# Nanobody variants against a Streptomyces crystallin-domain protein

This site consists mostly of loops, where glycines and prolines lie among polar side chains and charges of both signs. A binder has to fit that uneven surface and make up for the water it strips from exposed backbone. The target is a beta/gamma crystallin 'Greek key' domain-containing protein from Streptomyces, and the binder is a nanobody (VHH) of 116 residues.

Target sequence: MRIRRTLRTAITSTVMTGVFVLGTGVASASSFLSWEGPQNTGRAKEVFACGCNNIDPNFRAAYRFKHTGQDATMYNQDNCQGQSHFTFHGSQESRDPFGWRSVFFHC

Starting nanobody: QLQLVESGGGLVQAGGSMRLSCAASGSIKNKVMGWHRQAPGKQRELVAAINGGSTYYDDSVKGRFTISRDNTKNTVYLQMNSLKVEDTAVYYCARYDSPPDYRTYWGQGTQVTVSS

A model of the two together, with the target as the first chain:
Amino acid sequence: MRIRRTLRTAITSTVMTGVFVLGTGVASASSFLSWEGPQNTGRAKEVFACGCNNIDPNFRAAYRFKHTGQDATMYNQDNCQGQSHFTFHGSQESRDPFGWRSVFFHC
Amino acid sequence: QLQLVESGGGLVQAGGSMRLSCAASGSIKNKVMGWHRQAPGKQRELVAAINGGSTYYDDSVKGRFTISRDNTKNTVYLQMNSLKVEDTAVYYCARYDSPPDYRTYWGQGTQVTVSS
């Protein structure tokens, strides 16, 4: 009997207060959640695709990075362009606005 | 239900100043309030927010813009100084609710145009 591995479907973003059916791809086990308002208020949006994810600039007032497998590298430009600013090696959060424009999940 | 109405936008020369107002139809006491903007062809972005006495600003406006509130008038303000052409956008007022509601209420926006 052969055990077959299944690929996980990646969702590039999800609004916390709504249900969206999103695209496909390989999902990171780690994820980056960000909020419209500071102090984790308003709606939130999550990204978790392997590789580069742009962060919606409407959702830059607070964040939660959940590390469950993959490190994430943060960039101050879209499309993971330019020099990286910071790499998460563990879970971390902030209730204050941030300037990151994209995140790269190392799968 | 809750309505937010922005006013005070218009045309202004670069280096000038403008104050935006956001009148709420209900109480804003103990609510986190903010301003976002959307420039032509760009995504809407956070500009400033206020929670009680604490204020937050995007780096692009820090030192030039000031958010404030008057809870007795249910009004939030954005004082914009040293305006740049890059500040041209529709400005939206927001009220962000805490869990479990997870809602954001938006105004219809006010246009700010900065000419050089």

All structures and outcomes here are computed predictions, with no experimental check. Residues are numbered sequentially along each chain, not by an antibody scheme. Each step mutates the running best and is compared with it.

## Tyr96 to His

Changing Tyr96 to His in the binder's CDR3 is predicted to destabilize the complex greatly. The tyrosine lies against the target's Glu36, Gly37, Pro38, Thr41 and Gly42, whereas the histidine variant cannot be placed reliably. A smaller, more polar ring probably covers this loop poorly. The starting design remains the running best.

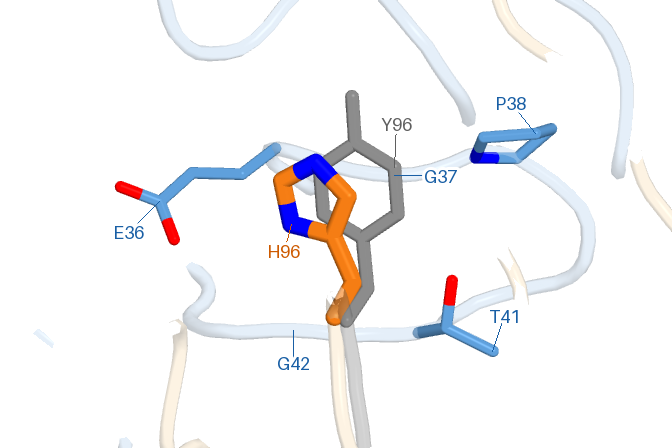
Tyr96 to His laid onto the earlier pose, with the old side chain gray, the new one orange, and target Glu36, Gly37, Pro38, Thr41 and Gly42 blue. Each close-up shows one of several predicted models, with close polar atoms joined by dashes; the description keeps to bonds found in a majority of the models.

## Ser98 to Gly

With Ser98 to Gly in CDR3, the design scores above the running best and replaces it. Either residue only grazes target Thr41. Nearby, binder Tyr102 gains contact with target Asn40, while binder Tyr96 loses target Gly42. Glycine may let the loop settle into a shape that serine discourages.

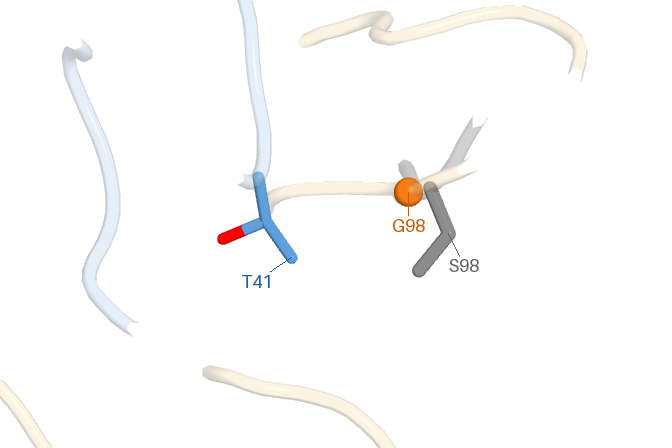
Ser98 to Gly beside target Thr41.

## Tyr56 to Leu

Tyr56 to Leu in CDR2 leaves the modelled interaction about as strong as before. Leucine keeps the packing against target Pro38 and Pro97 but gives up the contact and hydrogen bond with target Asp96. Nonpolar contact with the prolines seems sufficient here. The running best keeps tyrosine.

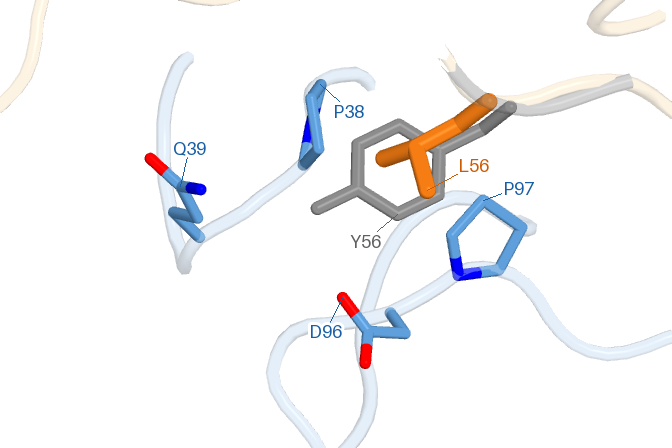
Tyr56 to Leu among target Pro38, Gln39, Asp96 and Pro97.

## Thr104 to Asp

The variant with Thr104 to Asp in CDR3 is expected to be a much weaker binder and is dropped. Threonine rests against target Glu36 and hydrogen bonds to it and to the backbone of target Arg43. With aspartate, no dependable binding arrangement emerges, plausibly because its carboxylate would repel the glutamate.

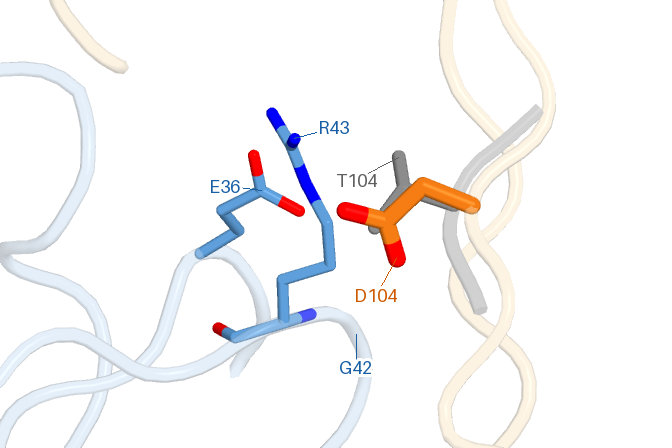
Thr104 to Asp laid onto the earlier pose, with target Glu36, Gly42 and Arg43.

## Tyr102 to Thr

The modelled interaction gets much weaker with Tyr102 to Thr in CDR3. Tyrosine leans on target Asn40 and forms a main-chain hydrogen bond with target Arg43, while threonine merely brushes target Gly42. Binder Thr104 also loses its bond to the Arg43 backbone. The ring, which is retained, may help hold this stretch of CDR3 in position.

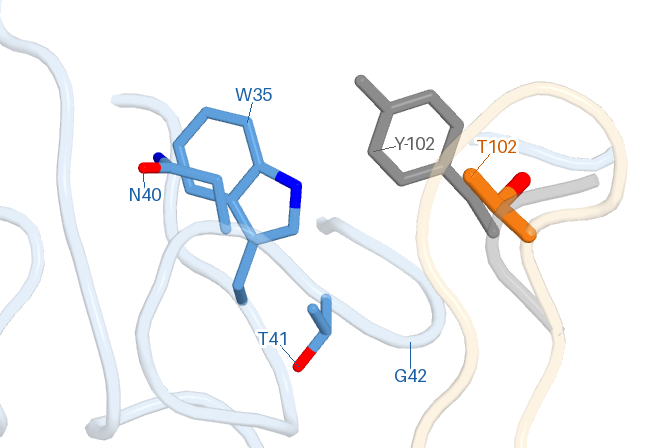
Tyr102 to Thr near target Trp35, Asn40, Thr41 and Gly42.

## Lys29 to Ile, Val32 to Pro and Asp97 to Glu

Lys29 to Ile and Val32 to Pro in CDR1, together with Asp97 to Glu in CDR3, are predicted to stabilize the complex greatly. All three are carried forward. Binder position 29 has no lasting target contact in either form, and position 97 keeps its main-chain bond to target Gly42. Pro32 retains valine's contact with target Pro38 and adds Thr41.

The surrounding interface also shifts. Binder Asn51 now meets target Gln39, and binder Leu46 trades target Pro97 for Arg60. Binder Tyr56 leaves target Pro38 and swaps its hydrogen bond from Asp96 to the backbone of Phe98. Proline may fit the target loop more closely, but this step cannot assign credit to one mutation.

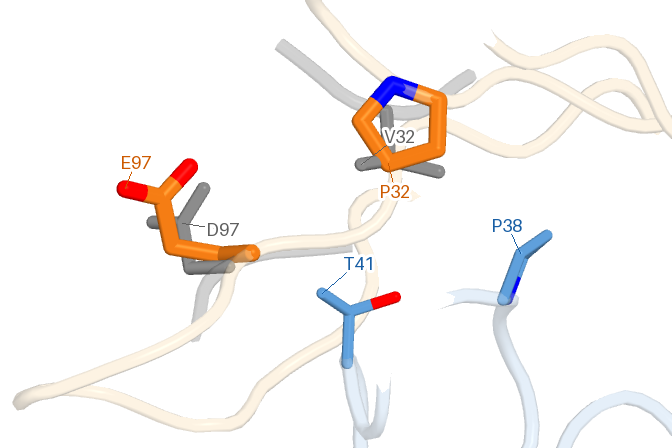
Val32 to Pro and Asp97 to Glu, with target Pro38 and Thr41.

## Arg103 to Pro

Arg103 to Pro in CDR3 scores far below the running best and is set aside. Arginine only skims target Gly42 and Arg43. Proline makes no consistent contact, and the nanobody docks differently. Since little direct contact is lost, a likely cause is that proline constrains the backbone and distorts the loop.

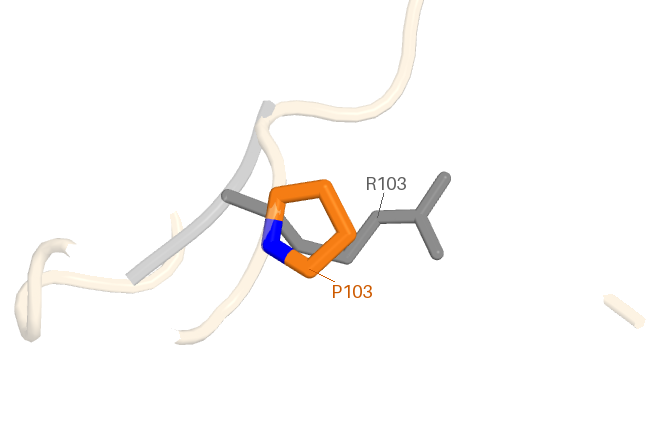
Arg103 to Pro, with the old binder laid onto the new pose.

## Tyr102 to Asn

Mutating Tyr102 to Asn is expected to give a much weaker binder, so tyrosine stays. By now the ring makes only glancing contact with target Trp35, Asn40, Gly42 and Arg43, and asparagine keeps all but Trp35. These contacts do not explain so large a loss, though a role in shaping CDR3 would fit both replacements.

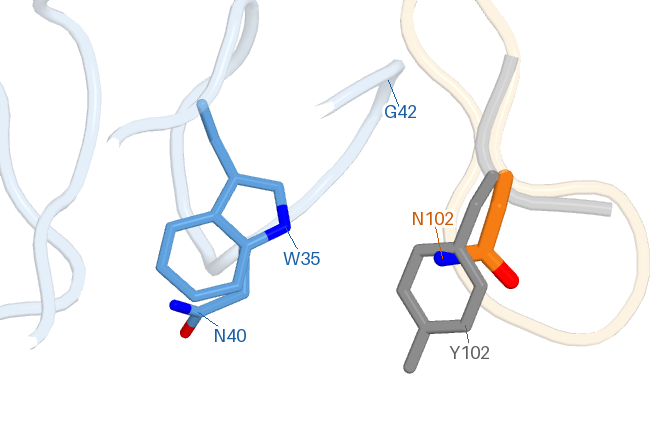
Tyr102 to Asn near target Trp35, Asn40 and Gly42.

## Asn51 to Tyr, Glu97 to Pro and Arg103 to Thr

Combining Asn51 to Tyr in CDR2 with Glu97 to Pro and Arg103 to Thr makes the modelled interaction much weaker, and none is kept. The variant has no trustworthy placement. Tyrosine could crowd target Gln39, and proline could disturb the main-chain bond to target Gly42, but the effects cannot be separated.

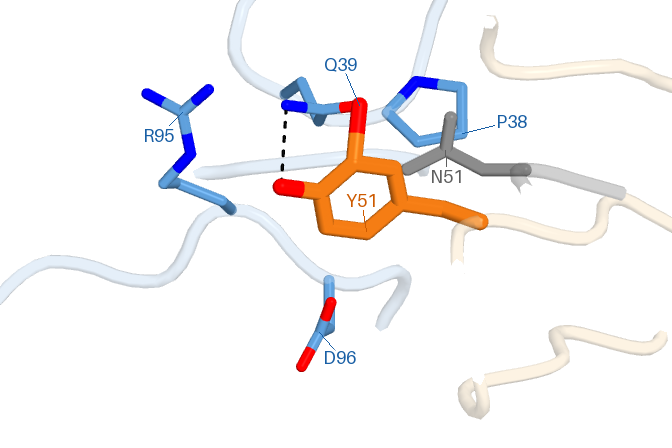
Asn51 to Tyr with target Pro38, Gln39, Arg95 and Asp96.

## Pro32 to Arg, Gly98 to Pro and Arg103 to Leu

Together, Pro32 to Arg, Gly98 to Pro and Arg103 to Leu are predicted to destabilize the complex severely, leaving the running best unchanged. How this variant would dock is uncertain. A long, charged side chain may fit badly against target Pro38 and Thr41, or proline may stiffen CDR3 unfavorably. The leucine could contribute too.

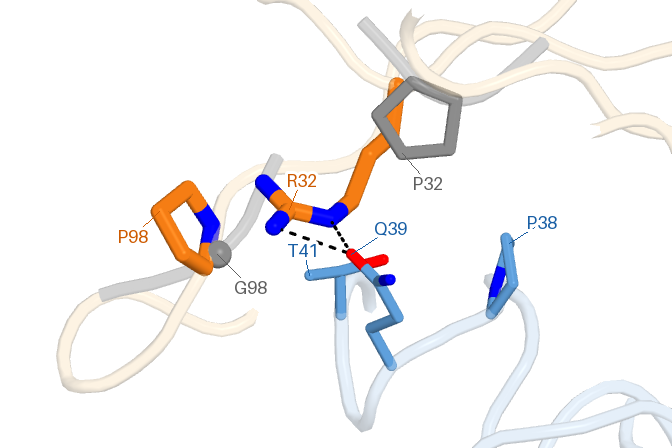
Pro32 to Arg and Gly98 to Pro, with target Pro38, Gln39 and Thr41.

## Glu97 to Asp

Reverting Glu97 to Asp scores about level with the running best, which keeps glutamate. The bond to target Gly42 uses backbone atoms and survives, and binder Trp106 gains contact with target Asn58. This suggests that the earlier three-mutation gain owes more to Pro32, Ile29 or both.

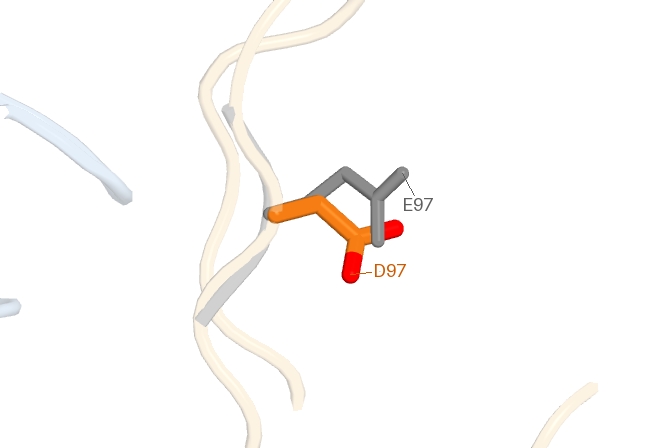
Close-up of Glu97 to Asp in the binder.

## Asn51 to Leu, Tyr96 to Phe and Glu97 to Ser

A design carrying Asn51 to Leu, Tyr96 to Phe and Glu97 to Ser is expected to be a far weaker binder and is not adopted. Leucine still meets target Gln39, phenylalanine covers the same loop, and serine keeps the bond to target Gly42. Binder Asp58 loses its salt bridge to target Arg101, but the contacts at the mutated positions offer little explanation.

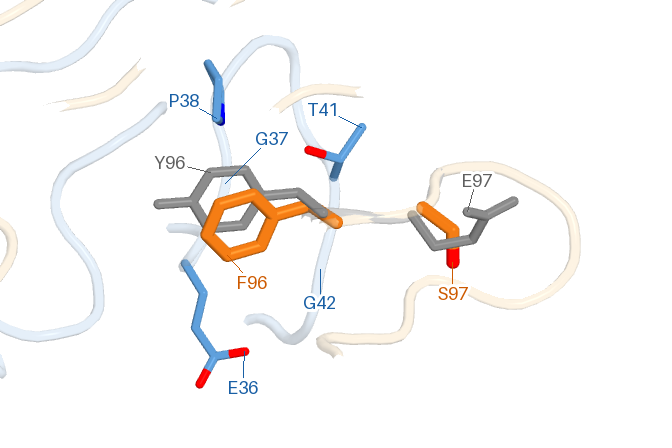
Tyr96 to Phe and Glu97 to Ser, with target Glu36, Gly37, Pro38, Thr41 and Gly42.

## Asn51 to Pro, Tyr56 to Lys and Tyr96 to Phe

With Asn51 to Pro, Tyr56 to Lys and Tyr96 to Phe, the design scores far below the running best and is discarded. Proline scarcely reaches target Pro38 and Gln39. Lysine still touches target Phe98 but loses the hydrogen bond to it and the packing on Pro97. The salt bridge from binder Asp58 to target Arg60 also disappears. This step and the previous one both remove the Tyr96 hydroxyl, which may matter, although neither isolates it.

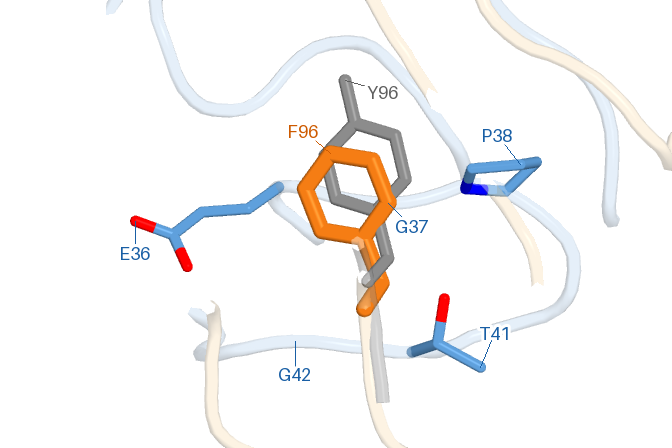
Tyr96 to Phe against target Glu36, Gly37, Pro38, Thr41 and Gly42.

## Pro32 to Gln

On its own, Pro32 to Gln makes the modelled interaction weaker, so proline stays. Glutamine keeps contact with target Pro38 but exchanges Thr41 for Gln39. The compact, rigid ring probably suits this spot better than a flexible polar chain.

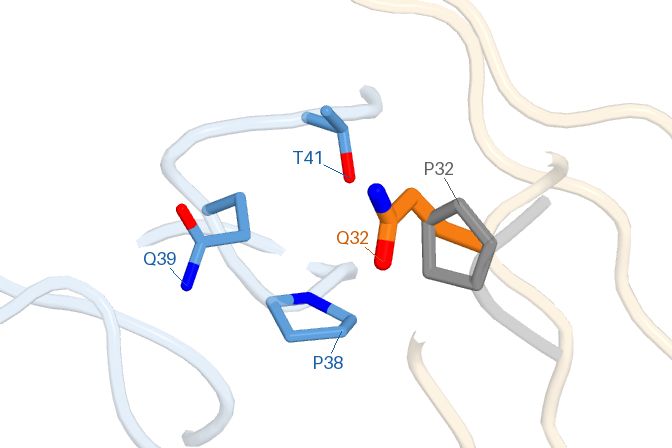
Pro32 to Gln beside target Pro38, Gln39 and Thr41.

## Tyr56 to His, Tyr102 to Thr and Thr104 to Arg

Tyr56 to His, Tyr102 to Thr and Thr104 to Arg are jointly predicted to destabilize the complex greatly and are left out. No reliable arrangement is found. Threonine at 102 is already costly alone in an earlier design, and the other mutations may disturb contacts with target Pro97, Phe98 and Glu36.

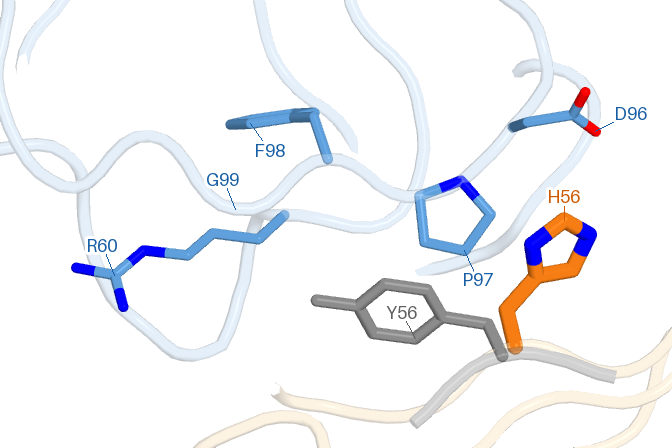
Tyr56 to His among target Arg60, Asp96, Pro97, Phe98 and Gly99.

## Ser54 to Asn

Ser54 to Asn in CDR2 is expected to bind about as well as the running best, which keeps serine. Neither residue holds a contact with the target, which may explain the tolerance. Binder Asp58 loses its salt bridge to target Arg101, so that pairing appears dispensable.

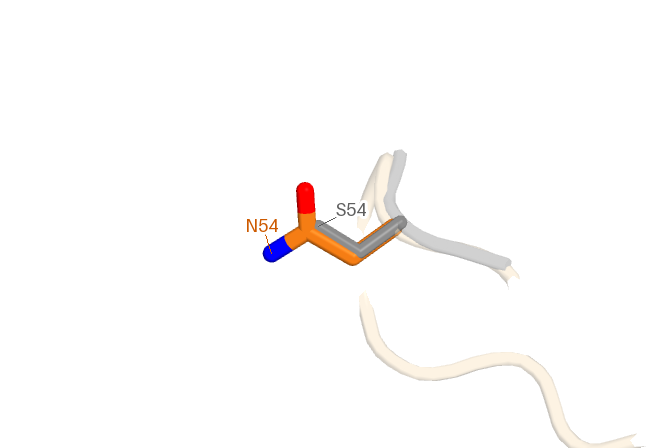
Close-up of Ser54 to Asn in the binder.

## Thr104 to Asn

Thr104 to Asn scores far below the running best and is not kept. Asparagine preserves the hydrogen bond to target Glu36 and adds one to the backbone of target Gly42, so the contacts do not account for the drop. Because a neutral replacement also fares badly, charge cannot be the whole story here. Threonine's small, branched shape may be what both aspartate and asparagine lack.

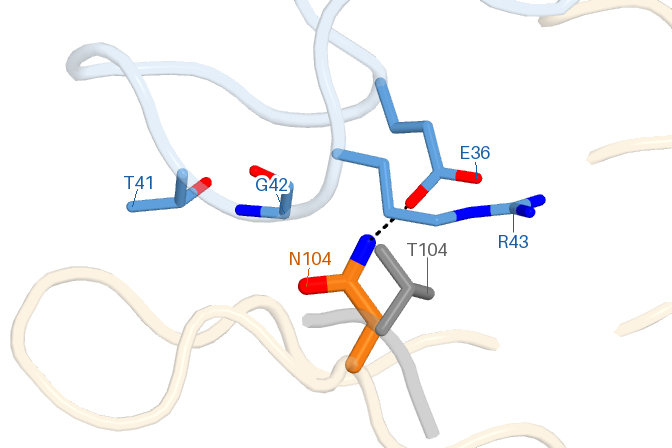
Thr104 to Asn with target Glu36, Thr41, Gly42 and Arg43.

## The resulting design and what the target favors

The best design overall carries Lys29 to Ile, Val32 to Pro, Asp97 to Glu and Ser98 to Gly. It scores far above the start, and its interface is predicted with confidence.

Final nanobody: QLQLVESGGGLVQAGGSMRLSCAASGSIINKPMGWHRQAPGKQRELVAAINGGSTYYDDSVKGRFTISRDNTKNTVYLQMNSLKVEDTAVYYCARYEGPPDYRTYWGQGTQVTVSS

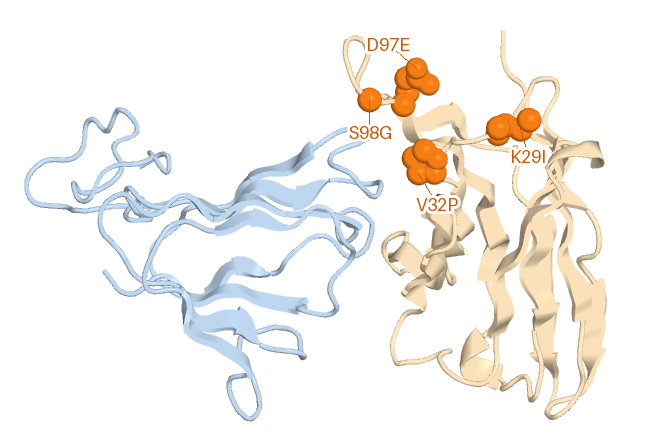
The whole final complex, with the target pale blue, the binder pale orange and side chains that differ from the start as orange spheres.

The predictions favor close coverage of the target loop from Glu36 to Arg43. On the binder, that means a compact proline at 32, tyrosine at 96 and threonine at 104, facing target Glu36. They also favor glycine at 98 and tyrosine at 102, despite their light contacts. Position 97 bonds through its backbone and accepts either acidic residue.

A second patch involves binder residues that no step varies, so their side-chain preferences are untested. Framework residues His36 and Gln43 to Leu46 gather around target Pro57 and Asn58, while binder Glu45 and Asp58 offer acidic groups to target arginines. Nearby, binder position 56 suits a side chain that can pack against target Pro97, with leucine matching tyrosine in the design where it is tried.

The predictions argue against histidine at binder position 96, glutamine at 32, small polar residues at 102, proline at 103, and aspartate or asparagine at 104. Several variants keep nearly all their contacts and still score poorly, so preserving the shape of CDR3 appears a safer guide than adding hydrogen bonds.